# Substitutions in an antibody Fv against bacterial ribosomal protein uL22

The target is the bacterial large ribosomal subunit protein uL22.

Target sequence: MQAKAVLRHTPTSPRKMRIVAGLIRGKQVDQAKAILMNSTKAASRNVMQTLKSAVANYSQKNPDTRAGDNDLFIKEIFVDEGPTIKRMLPAPMGRAYRIRKRSNHLTIIVDTVNPVS

Starting heavy and light chains, each numbered sequentially: VH: DVQLQESGPSLVKPSQTLSLTCSVTGDSVTRSTWSWIRKFPGNRLEYMGYVESNGKTNYNPSLKSRISITRDTSKNQYYLDLNSVTTEDTATYYCANTSSFYWGQGTLVTVSA VL: DIVLTQSPATLSVTPGNSVSLSCRASQSILIVLHWYQQKSHESPRLLIKAASTLQSGIPSRFSGSGSGTDFTLSINSVETEDFGMYFCQQTYNDPVTFGGGTKLEIK

Co-folded model of the target and the binder:
Amino acid sequence: MQAKAVLRHTPTSPRKMRIVAGLIRGKQVDQAKAILMNSTKAASRNVMQTLKSAVANYSQKNPDTRAGDNDLFIKEIFVDEGPTIKRMLPAPMGRAYRIRKRSNHLTIIVDTVNPVS
Amino acid sequence: DVQLQESGPSLVKPSQTLSLTCSVTGDSVTRSTWSWIRKFPGNRLEYMGYVESNGKTNYNPSLKSRISITRDTSKNQYYLDLNSVTTEDTATYYCANTSSFYWGQGTLVTVSA
Amino acid sequence: DIVLTQSPATLSVTPGNSVSLSCRASQSILIVLHWYQQKSHESPRLLIKAASTLQSGIPSRFSGSGSGTDFTLSINSVETEDFGMYFCQQTYNDPVTFGGGTKLEIK
């Protein structure tokens, strides 16, 4: 039975997160962890945390299965755009301006490469 | 280390039940998924079915009315029963662990009058 | 059922040359495709797990690639010990199915 983890309201832009997600799409979990450990991109920590959560959720859903990182693969990984938070900041000369903080929701689904249990 | 060994008769008459035993050492039959696979003359492989760690079975639909896979946790063995065999069931039968993808040595079973 | 079609059925090669074996699935199986070698009088041996993961103890001249429906097993510089049958297997959906095999033989 496949397992899912979702990281909500990450302050990184969807584009930046999708770059990191693309590095590991369709990989076995042990390969994905190695890629993320060697990545210098800022979003890699959030992706690694979410991947570890998905693996833990798999173990919880499949308690009699002894699936290791080399038995699991990333079945789906995708990033949805989250809320954009608008802020007003003061500016010199008395005029306020707006900035936008983009966010995202990262979803990782893992499953086994072994026959379904 | 995990090892699997098939045992059972090498000759079975048509209409009888083919019964095989897989003896497992180095792991428990309750801790993984255990399968039966057969290889026909002419090198065609057929995945017959498996029993999961929780005891649930999954059978190839082509065999579902004839096949039973069971296990005996006290002997650390699992079994194949294939009912109503015909000469077309002549094959080499393998037991296998699906997590390690390791296969037993196989046993040839001939179905003949 | 997911059909795996292996080609060619037989592949003749001179030792030292490189070859590629094809496995095509009737529908996407993502990366959930495994490669086995079976020599005469032996059990199948897992070479490649999940399309591309080389198994421990398998020579590095073997490699796997592909995803979705098209998969390739490559053997660099074939050695005489490599001759035998090669099968692909999918474990993505039940029932588990195998390809029809490719026989690798000496030219």

All structures and effects on binding are computed predictions, and none has been measured.

## Trial 1: Heavy Tyr101, light Leu31 and Thr32

Tyrosine in place of heavy Phe101, leucine in place of light Ile31 and threonine in place of light Val32 are together predicted to reduce affinity relative to the starting design, which remains the incumbent.

Originally, heavy Phe101 lies against target Asn114, light Ile31 against target Gly26, Lys27 and Phe73, and light Val32 against target Phe73 and Val113. The variant cannot be placed reliably. A threonine hydroxyl may suit that last, nonpolar site poorly, though any of the three changes could be responsible.

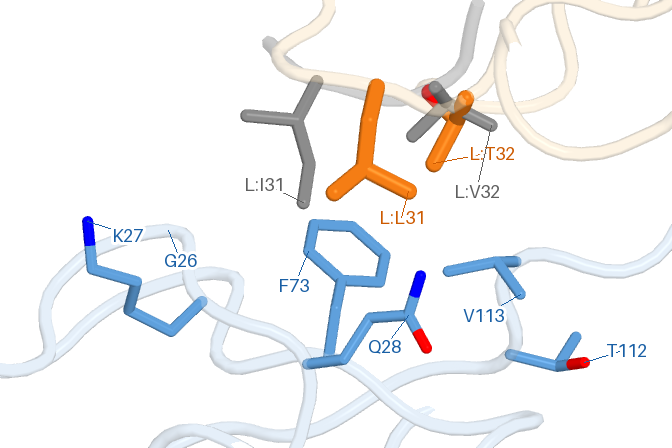
Leucine and threonine (orange) replace light Ile31 and Val32 (gray) near target Gly26, Lys27, Phe73 and Val113 (blue). Dashes in these pictures mark polar contacts in a single prediction; the text goes by what most predictions agree on, which may be fewer bonds.

## Trial 2: Heavy Asn27 and Arg99, light Phe92

With asparagine in place of heavy Asp27, arginine in place of heavy Ser99 and phenylalanine in place of light Tyr92, the binder is predicted to underperform the incumbent.

Heavy Asp27 has no consistent contact, heavy Ser99 grazes target Asp71 and Asn114, and light Tyr92 grazes target Lys75. These faint contacts do not explain the result, and the variant has no dependable pose.

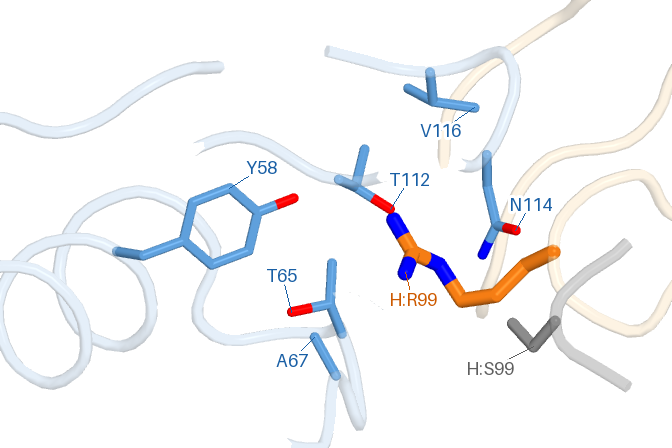
Arginine replaces heavy Ser99 near target Thr112, Asn114 and Val116.

## Trial 3: Light Met31, Ser34 and Trp92

Methionine in place of light Ile31, serine in place of light His34 and tryptophan in place of light Tyr92 likely make a much poorer binder than the incumbent.

In light CDR1, His34 both rests on target Val113 and hydrogen-bonds to its backbone. Serine is probably too short to do both, and flexible methionine may fit target Phe73 less snugly than isoleucine. No credible pose is available to test either inference.

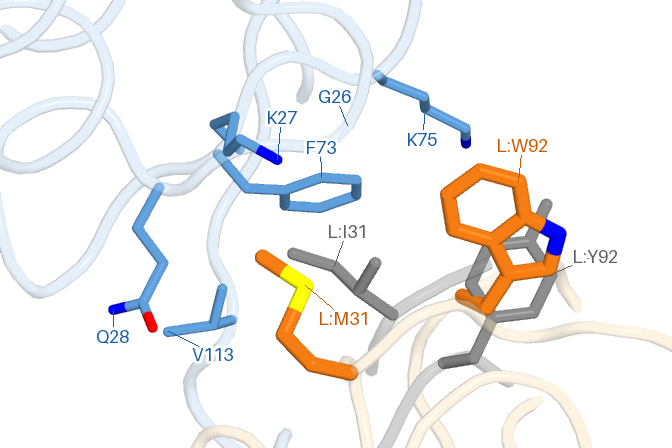
Methionine and tryptophan replace light Ile31 and Tyr92 near target Phe73, Lys75 and Val113.

## Trial 4: Heavy Gln31 and Thr52, light Ser91

Glutamine in place of heavy Arg31, threonine in place of heavy Glu52 and serine in place of light Thr91 leave the predicted hold on the target about as it was, so the incumbent stays.

Heavy Gln31 removes a positive charge near target Arg66 and brushes target Asp64, while heavy Thr52 loses marginal contact with target Val116 and Ser117. Light Ser91 preserves the hydrogen bond to the target Val113 backbone and the packing on Pro115, suggesting that threonine's methyl is dispensable. Heavy Phe101 also reaches that proline.

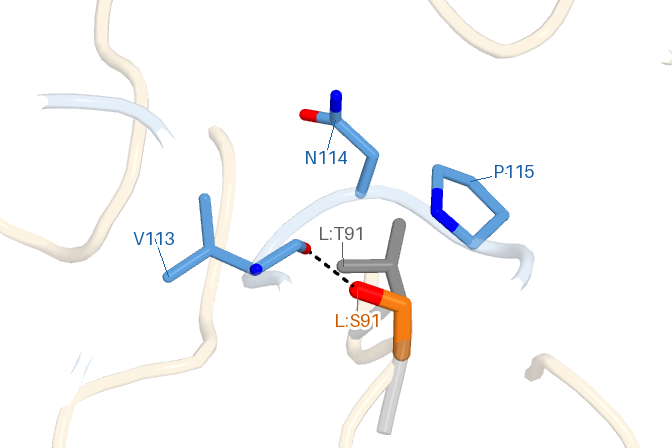
Serine replaces light Thr91 beside target Val113, Asn114 and Pro115.

## Trial 5: Heavy Glu31 and Trp98, light Tyr32

For predicted binding, the combination of glutamate in place of heavy Arg31, tryptophan in place of heavy Thr98 and tyrosine in place of light Val32 is strongly detrimental.

Glutamate should complement target Arg66, but the other changes put large rings where small residues meet the target: heavy Thr98 at Pro115, and light Val32 at Phe73 and Val113. Crowding is plausible, although the variant's placement is uncertain.

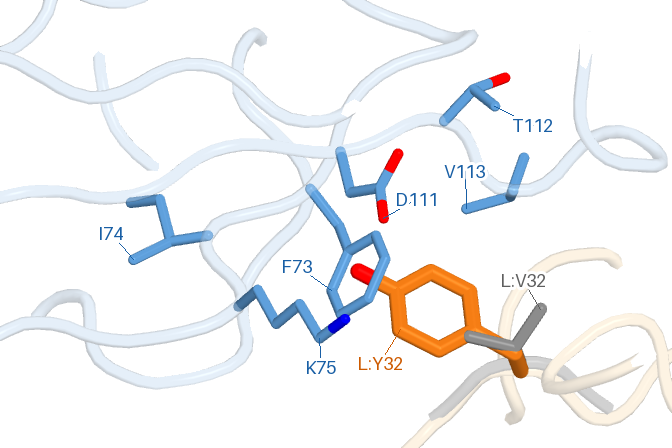
Tyrosine in place of light Val32 is overlaid on the earlier pose near target Phe73 and Val113.

## Trial 6: Heavy Tyr54, light Thr30 and Val31

Once tyrosine is introduced in place of heavy Asn54, threonine in place of light Leu30 and valine in place of light Ile31, the modelled interaction weakens sharply.

Heavy Asn54 has no stable contact to lose, whereas both light residues cover target Phe73. Shortening them may leave that ring poorly covered, but no trustworthy pose emerges.

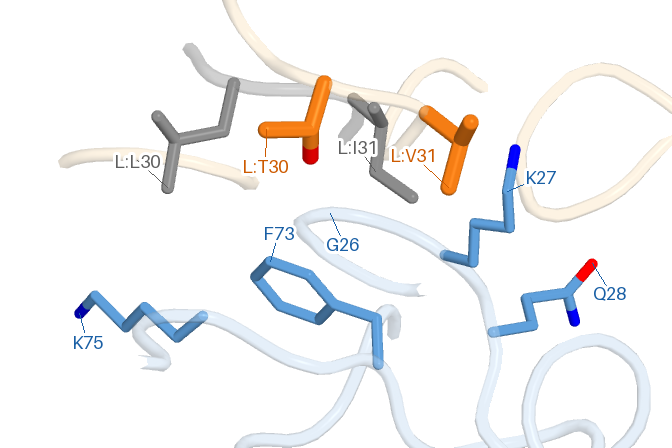
Threonine and valine replace light Leu30 and Ile31 near target Gly26, Lys27 and Phe73.

## Trial 7: Light His32, Asp92 and Ala94

Histidine in place of light Val32, aspartate in place of light Tyr92 and alanine in place of light Asp94 are predicted to reduce affinity greatly compared with the incumbent.

Light Asp94 makes no regular contact. Aspartate at light 92 could in principle pair with target Lys75, but the variant finds no convincing pose. Threonine, tyrosine and histidine at light 32 all accompany losses, consistent with a need for a compact nonpolar residue against target Phe73 and Val113.

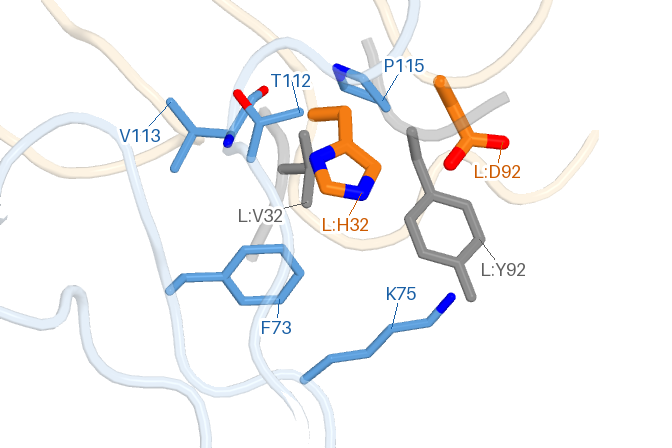
Histidine and aspartate replace light Val32 and Tyr92 near target Phe73, Lys75 and Val113.

## Trial 8: Heavy Glu53, light Phe30 and Ser53

With glutamate in place of heavy Ser53, phenylalanine in place of light Leu30 and serine in place of light Thr53, the binder is predicted to outperform the incumbent and replaces it.

Light Phe30 extends leucine's contact from target Phe73 to Lys75, and light Tyr92 gains a hydrogen bond to that lysine. A flat ring suits both an aromatic neighbor and a lysine's hydrocarbon stem, which may explain the gain. Heavy Glu53 still lies against target Asp64, despite their like charges. Light Ser53 loses threonine's hydrogen bond to target Gln28, and heavy Phe101 loses its packing on target Asn114.

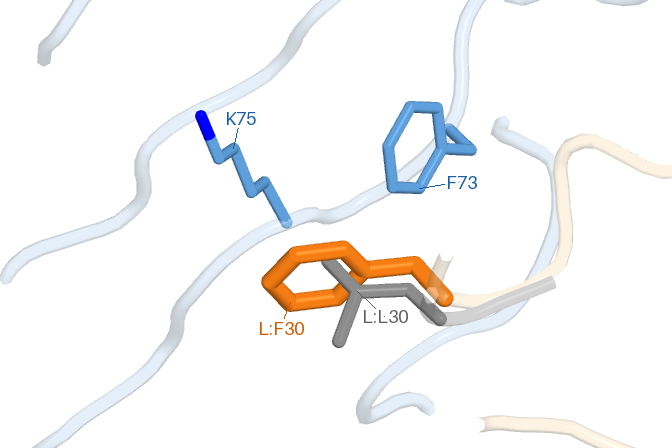
Phenylalanine replaces light Leu30 beside target Phe73 and Lys75.

## Trial 9: Heavy Trp50, light Gly52 and Ala96

Tryptophan in place of heavy Tyr50, glycine in place of light Ser52 and alanine in place of light Val96 likely give a poorer binder than the incumbent.

Heavy Trp50 settles against target Val116 and Ser117, whereas tyrosine only skims Pro115 and Ser117. However, light Ala96 loses valine's packing on target Pro115, and light Gly52 gives up a faint contact with target Gln31. Uncovering the proline may cost more than the larger ring adds.

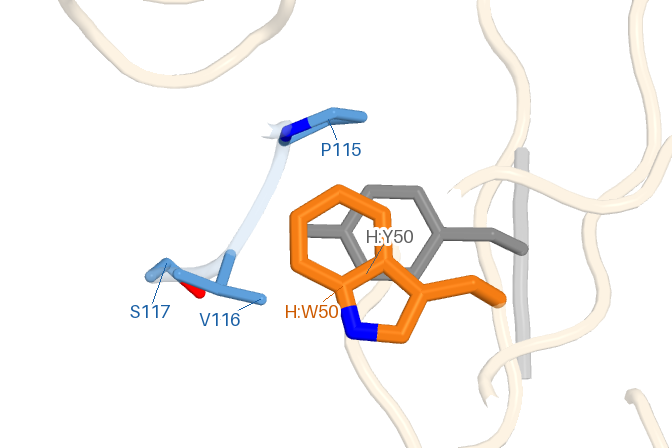
Tryptophan replaces heavy Tyr50 near target Pro115, Val116 and Ser117.

## Trial 10: Heavy Lys52, Ser58 and Leu99

Lysine in place of heavy Glu52, serine in place of heavy Asn58 and leucine in place of heavy Ser99 leave the predicted hold tighter than the incumbent's, and all three carry forward.

In heavy CDR3, Leu99 packs against target Asn114, which serine merely grazes. Heavy Glu52 hydrogen-bonds to target Ser117 in the previous design, and lysine now bonds to that residue's backbone. Heavy Ser58 adds a slight contact there. Fuller packing and a positive charge near the end of the target chain may both contribute.

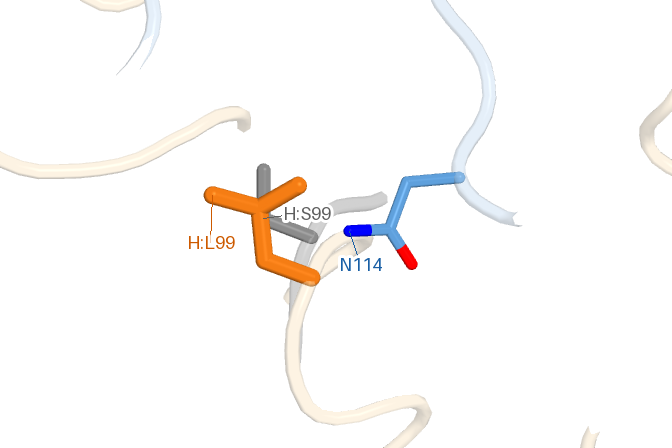
Leucine replaces heavy Ser99 beside target Asn114.

## Trial 11: Heavy Leu98 and Asp101, light Ala91

For predicted binding, the combination of leucine in place of heavy Thr98, aspartate in place of heavy Phe101 and alanine in place of light Thr91 is beneficial, yielding a new incumbent.

Heavy Leu98 and light Ala91 both retain contact with target Pro115, although alanine forfeits the hydrogen bond to the target Val113 backbone. Heavy Asp101 drops phenylalanine's marginal contacts. Meanwhile, heavy Leu99 gains packing on target Pro115, as does light His34 on target Val113. A more nonpolar pocket around the proline may outweigh the lost bond.

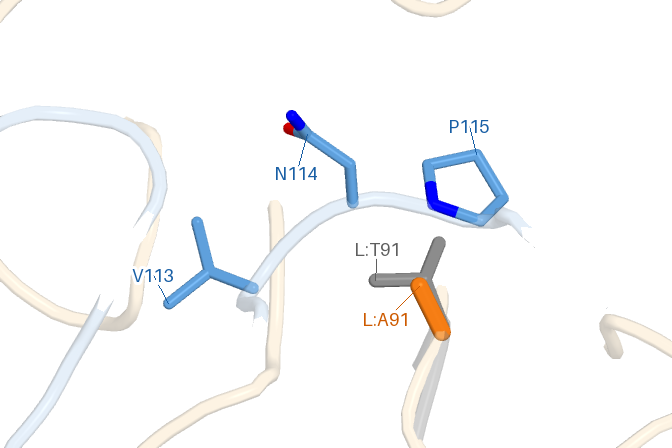
Alanine replaces light Thr91 beside target Val113, Asn114 and Pro115.

## Trial 12: Heavy Gln99, light Tyr49 and Gln92

Once glutamine is introduced in place of heavy Leu99, tyrosine in place of light Lys49 and glutamine in place of light Tyr92, the computed interaction becomes far weaker than the incumbent's.

Light Lys49, a framework residue, forms a salt bridge with target Asp71, hydrogen-bonds to the target Asn70 backbone and rests on target Val113. Tyrosine cannot supply that charge. The glutamines replace residues that pack on target Asn114 and Pro115 (heavy Leu99) and Lys75 (light Tyr92). With no reliable pose, these possible costs cannot be separated.

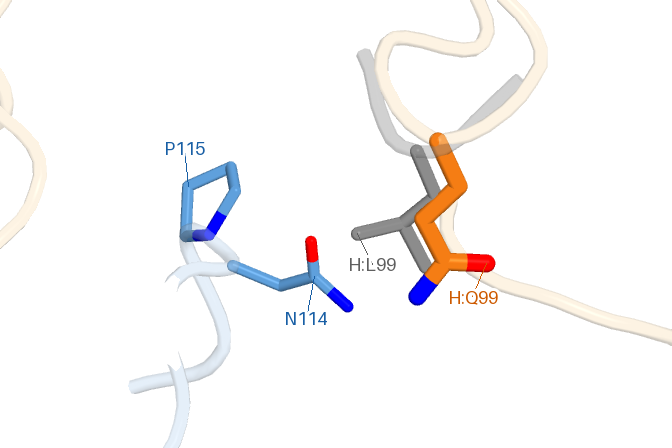
Glutamine in place of heavy Leu99 is overlaid on the earlier pose near target Asn114 and Pro115.

## Trial 13: Heavy Trp50 and Phe99, light Met30

Tryptophan in place of heavy Tyr50, phenylalanine in place of heavy Leu99 and methionine in place of light Phe30 are predicted to reduce affinity relative to the incumbent.

Heavy Tyr50 by now hydrogen-bonds to the backbone of target Val116 and Ser117; tryptophan packs there without those bonds. Light Met30 still touches target Phe73 and Lys75, but light Tyr92 loses its bond to the lysine. Heavy Glu53 also presses close to the like-charged target Asp64. These costs may outweigh the added packing of heavy Phe99 on target Val116 and light Ile31 on target Gln28.

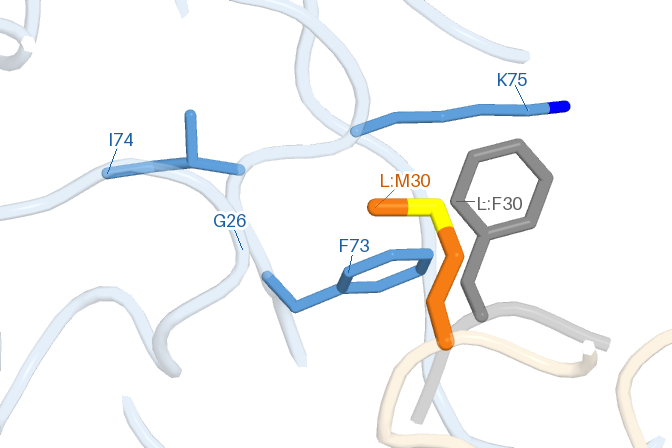
Methionine replaces light Phe30 near target Phe73 and Lys75.

## Trial 14: Light Leu30, Ile50 and Asn94

With leucine in place of light Phe30, isoleucine in place of light Ala50 and asparagine in place of light Asp94, the binder is expected to underperform the incumbent by a wide margin.

Light Ala50 fits against target Gln28 and Val113, where isoleucine may be too bulky. Restoring light Leu30 may surrender packing on target Lys75, while light Asp94 only brushes target Ser117. The variant's position is too uncertain to confirm either explanation.

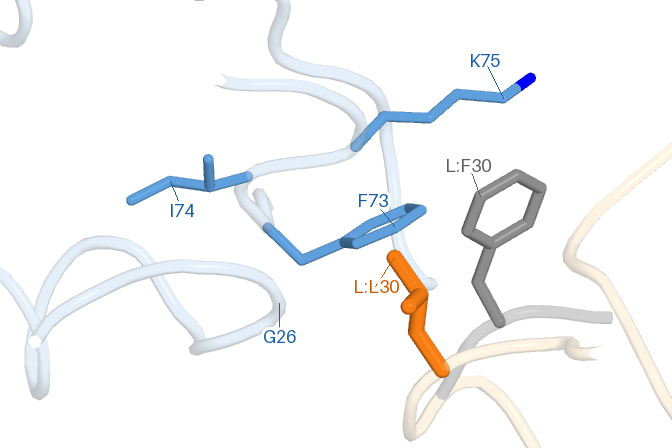
Leucine replaces light Phe30 near target Phe73 and Lys75.

## Trial 15: Heavy Ser98, light Tyr30 and Thr53

Serine in place of heavy Leu98, tyrosine in place of light Phe30 and threonine in place of light Ser53 likely produce a far poorer binder than the incumbent.

Light Tyr30 keeps the packing on target Phe73 and Lys75. Light Thr53 keeps the hydrogen bonds that serine now makes to target Gln28 and Gln31. Heavy Ser98, however, scarcely reaches target Pro115, and heavy Leu99 loses its packing there too. An opened proline pocket is the most plausible cause, and a new backbone hydrogen bond from heavy Arg31 to target Arg66 does not compensate.

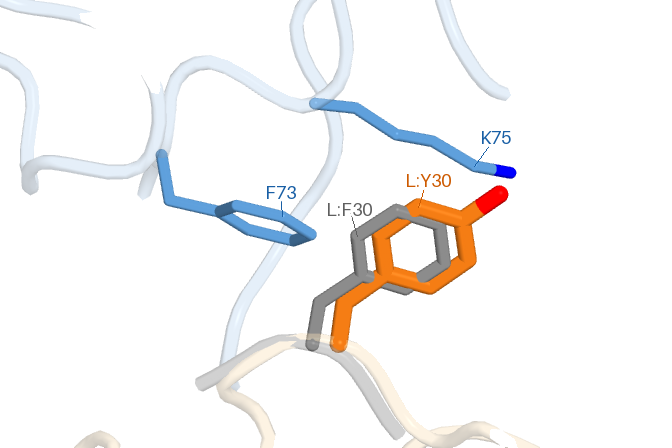
Tyrosine replaces light Phe30 beside target Phe73 and Lys75.

## The final design

The best design is the incumbent from trial 11, carrying heavy Lys52, Glu53, Ser58, Leu98, Leu99 and Asp101 with light Phe30, Ser53 and Ala91. It is predicted to bind far better than the starting design, with moderate confidence in the interface.

Final sequences: VH: DVQLQESGPSLVKPSQTLSLTCSVTGDSVTRSTWSWIRKFPGNRLEYMGYVKENGKTSYNPSLKSRISITRDTSKNQYYLDLNSVTTEDTATYYCANLLSDYWGQGTLVTVSA VL: DIVLTQSPATLSVTPGNSVSLSCRASQSIFIVLHWYQQKSHESPRLLIKAASSLQSGIPSRFSGSGSGTDFTLSINSVETEDFGMYFCQQAYNDPVTFGGGTKLEIK

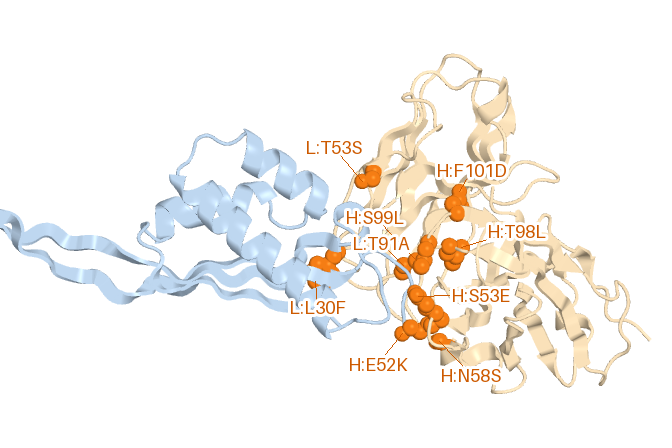
The final complex shows the target in pale blue, the binder in pale orange and side chains that differ from the start as orange spheres.

## What the predictions favor against uL22

Every trial combines substitutions, so preferences at single positions are inferences. The predictions favor nonpolar enclosure of target Pro115, with leucines at heavy 98 and 99, a small residue at light 91 and valine at light 96. At target Phe73 and Lys75, they favor phenylalanine at light 30, isoleucine at light 31 and tyrosine at light 92. Target Val113 suits compact light Val32 and Ala50, together with light His34, which bonds to its backbone.

Polar contacts surround this packing. Light Lys49 supplies a positive charge for target Asp71, and a small hydroxyl residue at light 53 meets target Gln28 and Gln31. Heavy Tyr50 bonds to the backbone of target Val116 and Ser117, and heavy Asn54 bonds to target Asp64.

The predictions argue against shrinking heavy 98 or light 96, and against tryptophan at heavy 50 or 98, long polar residues at heavy 99 and added bulk at light 32 or 50. Every variant that replaces light Ile31, Val32, His34, Lys49 or Tyr92 is predicted to bind less well, so these residues are best retained.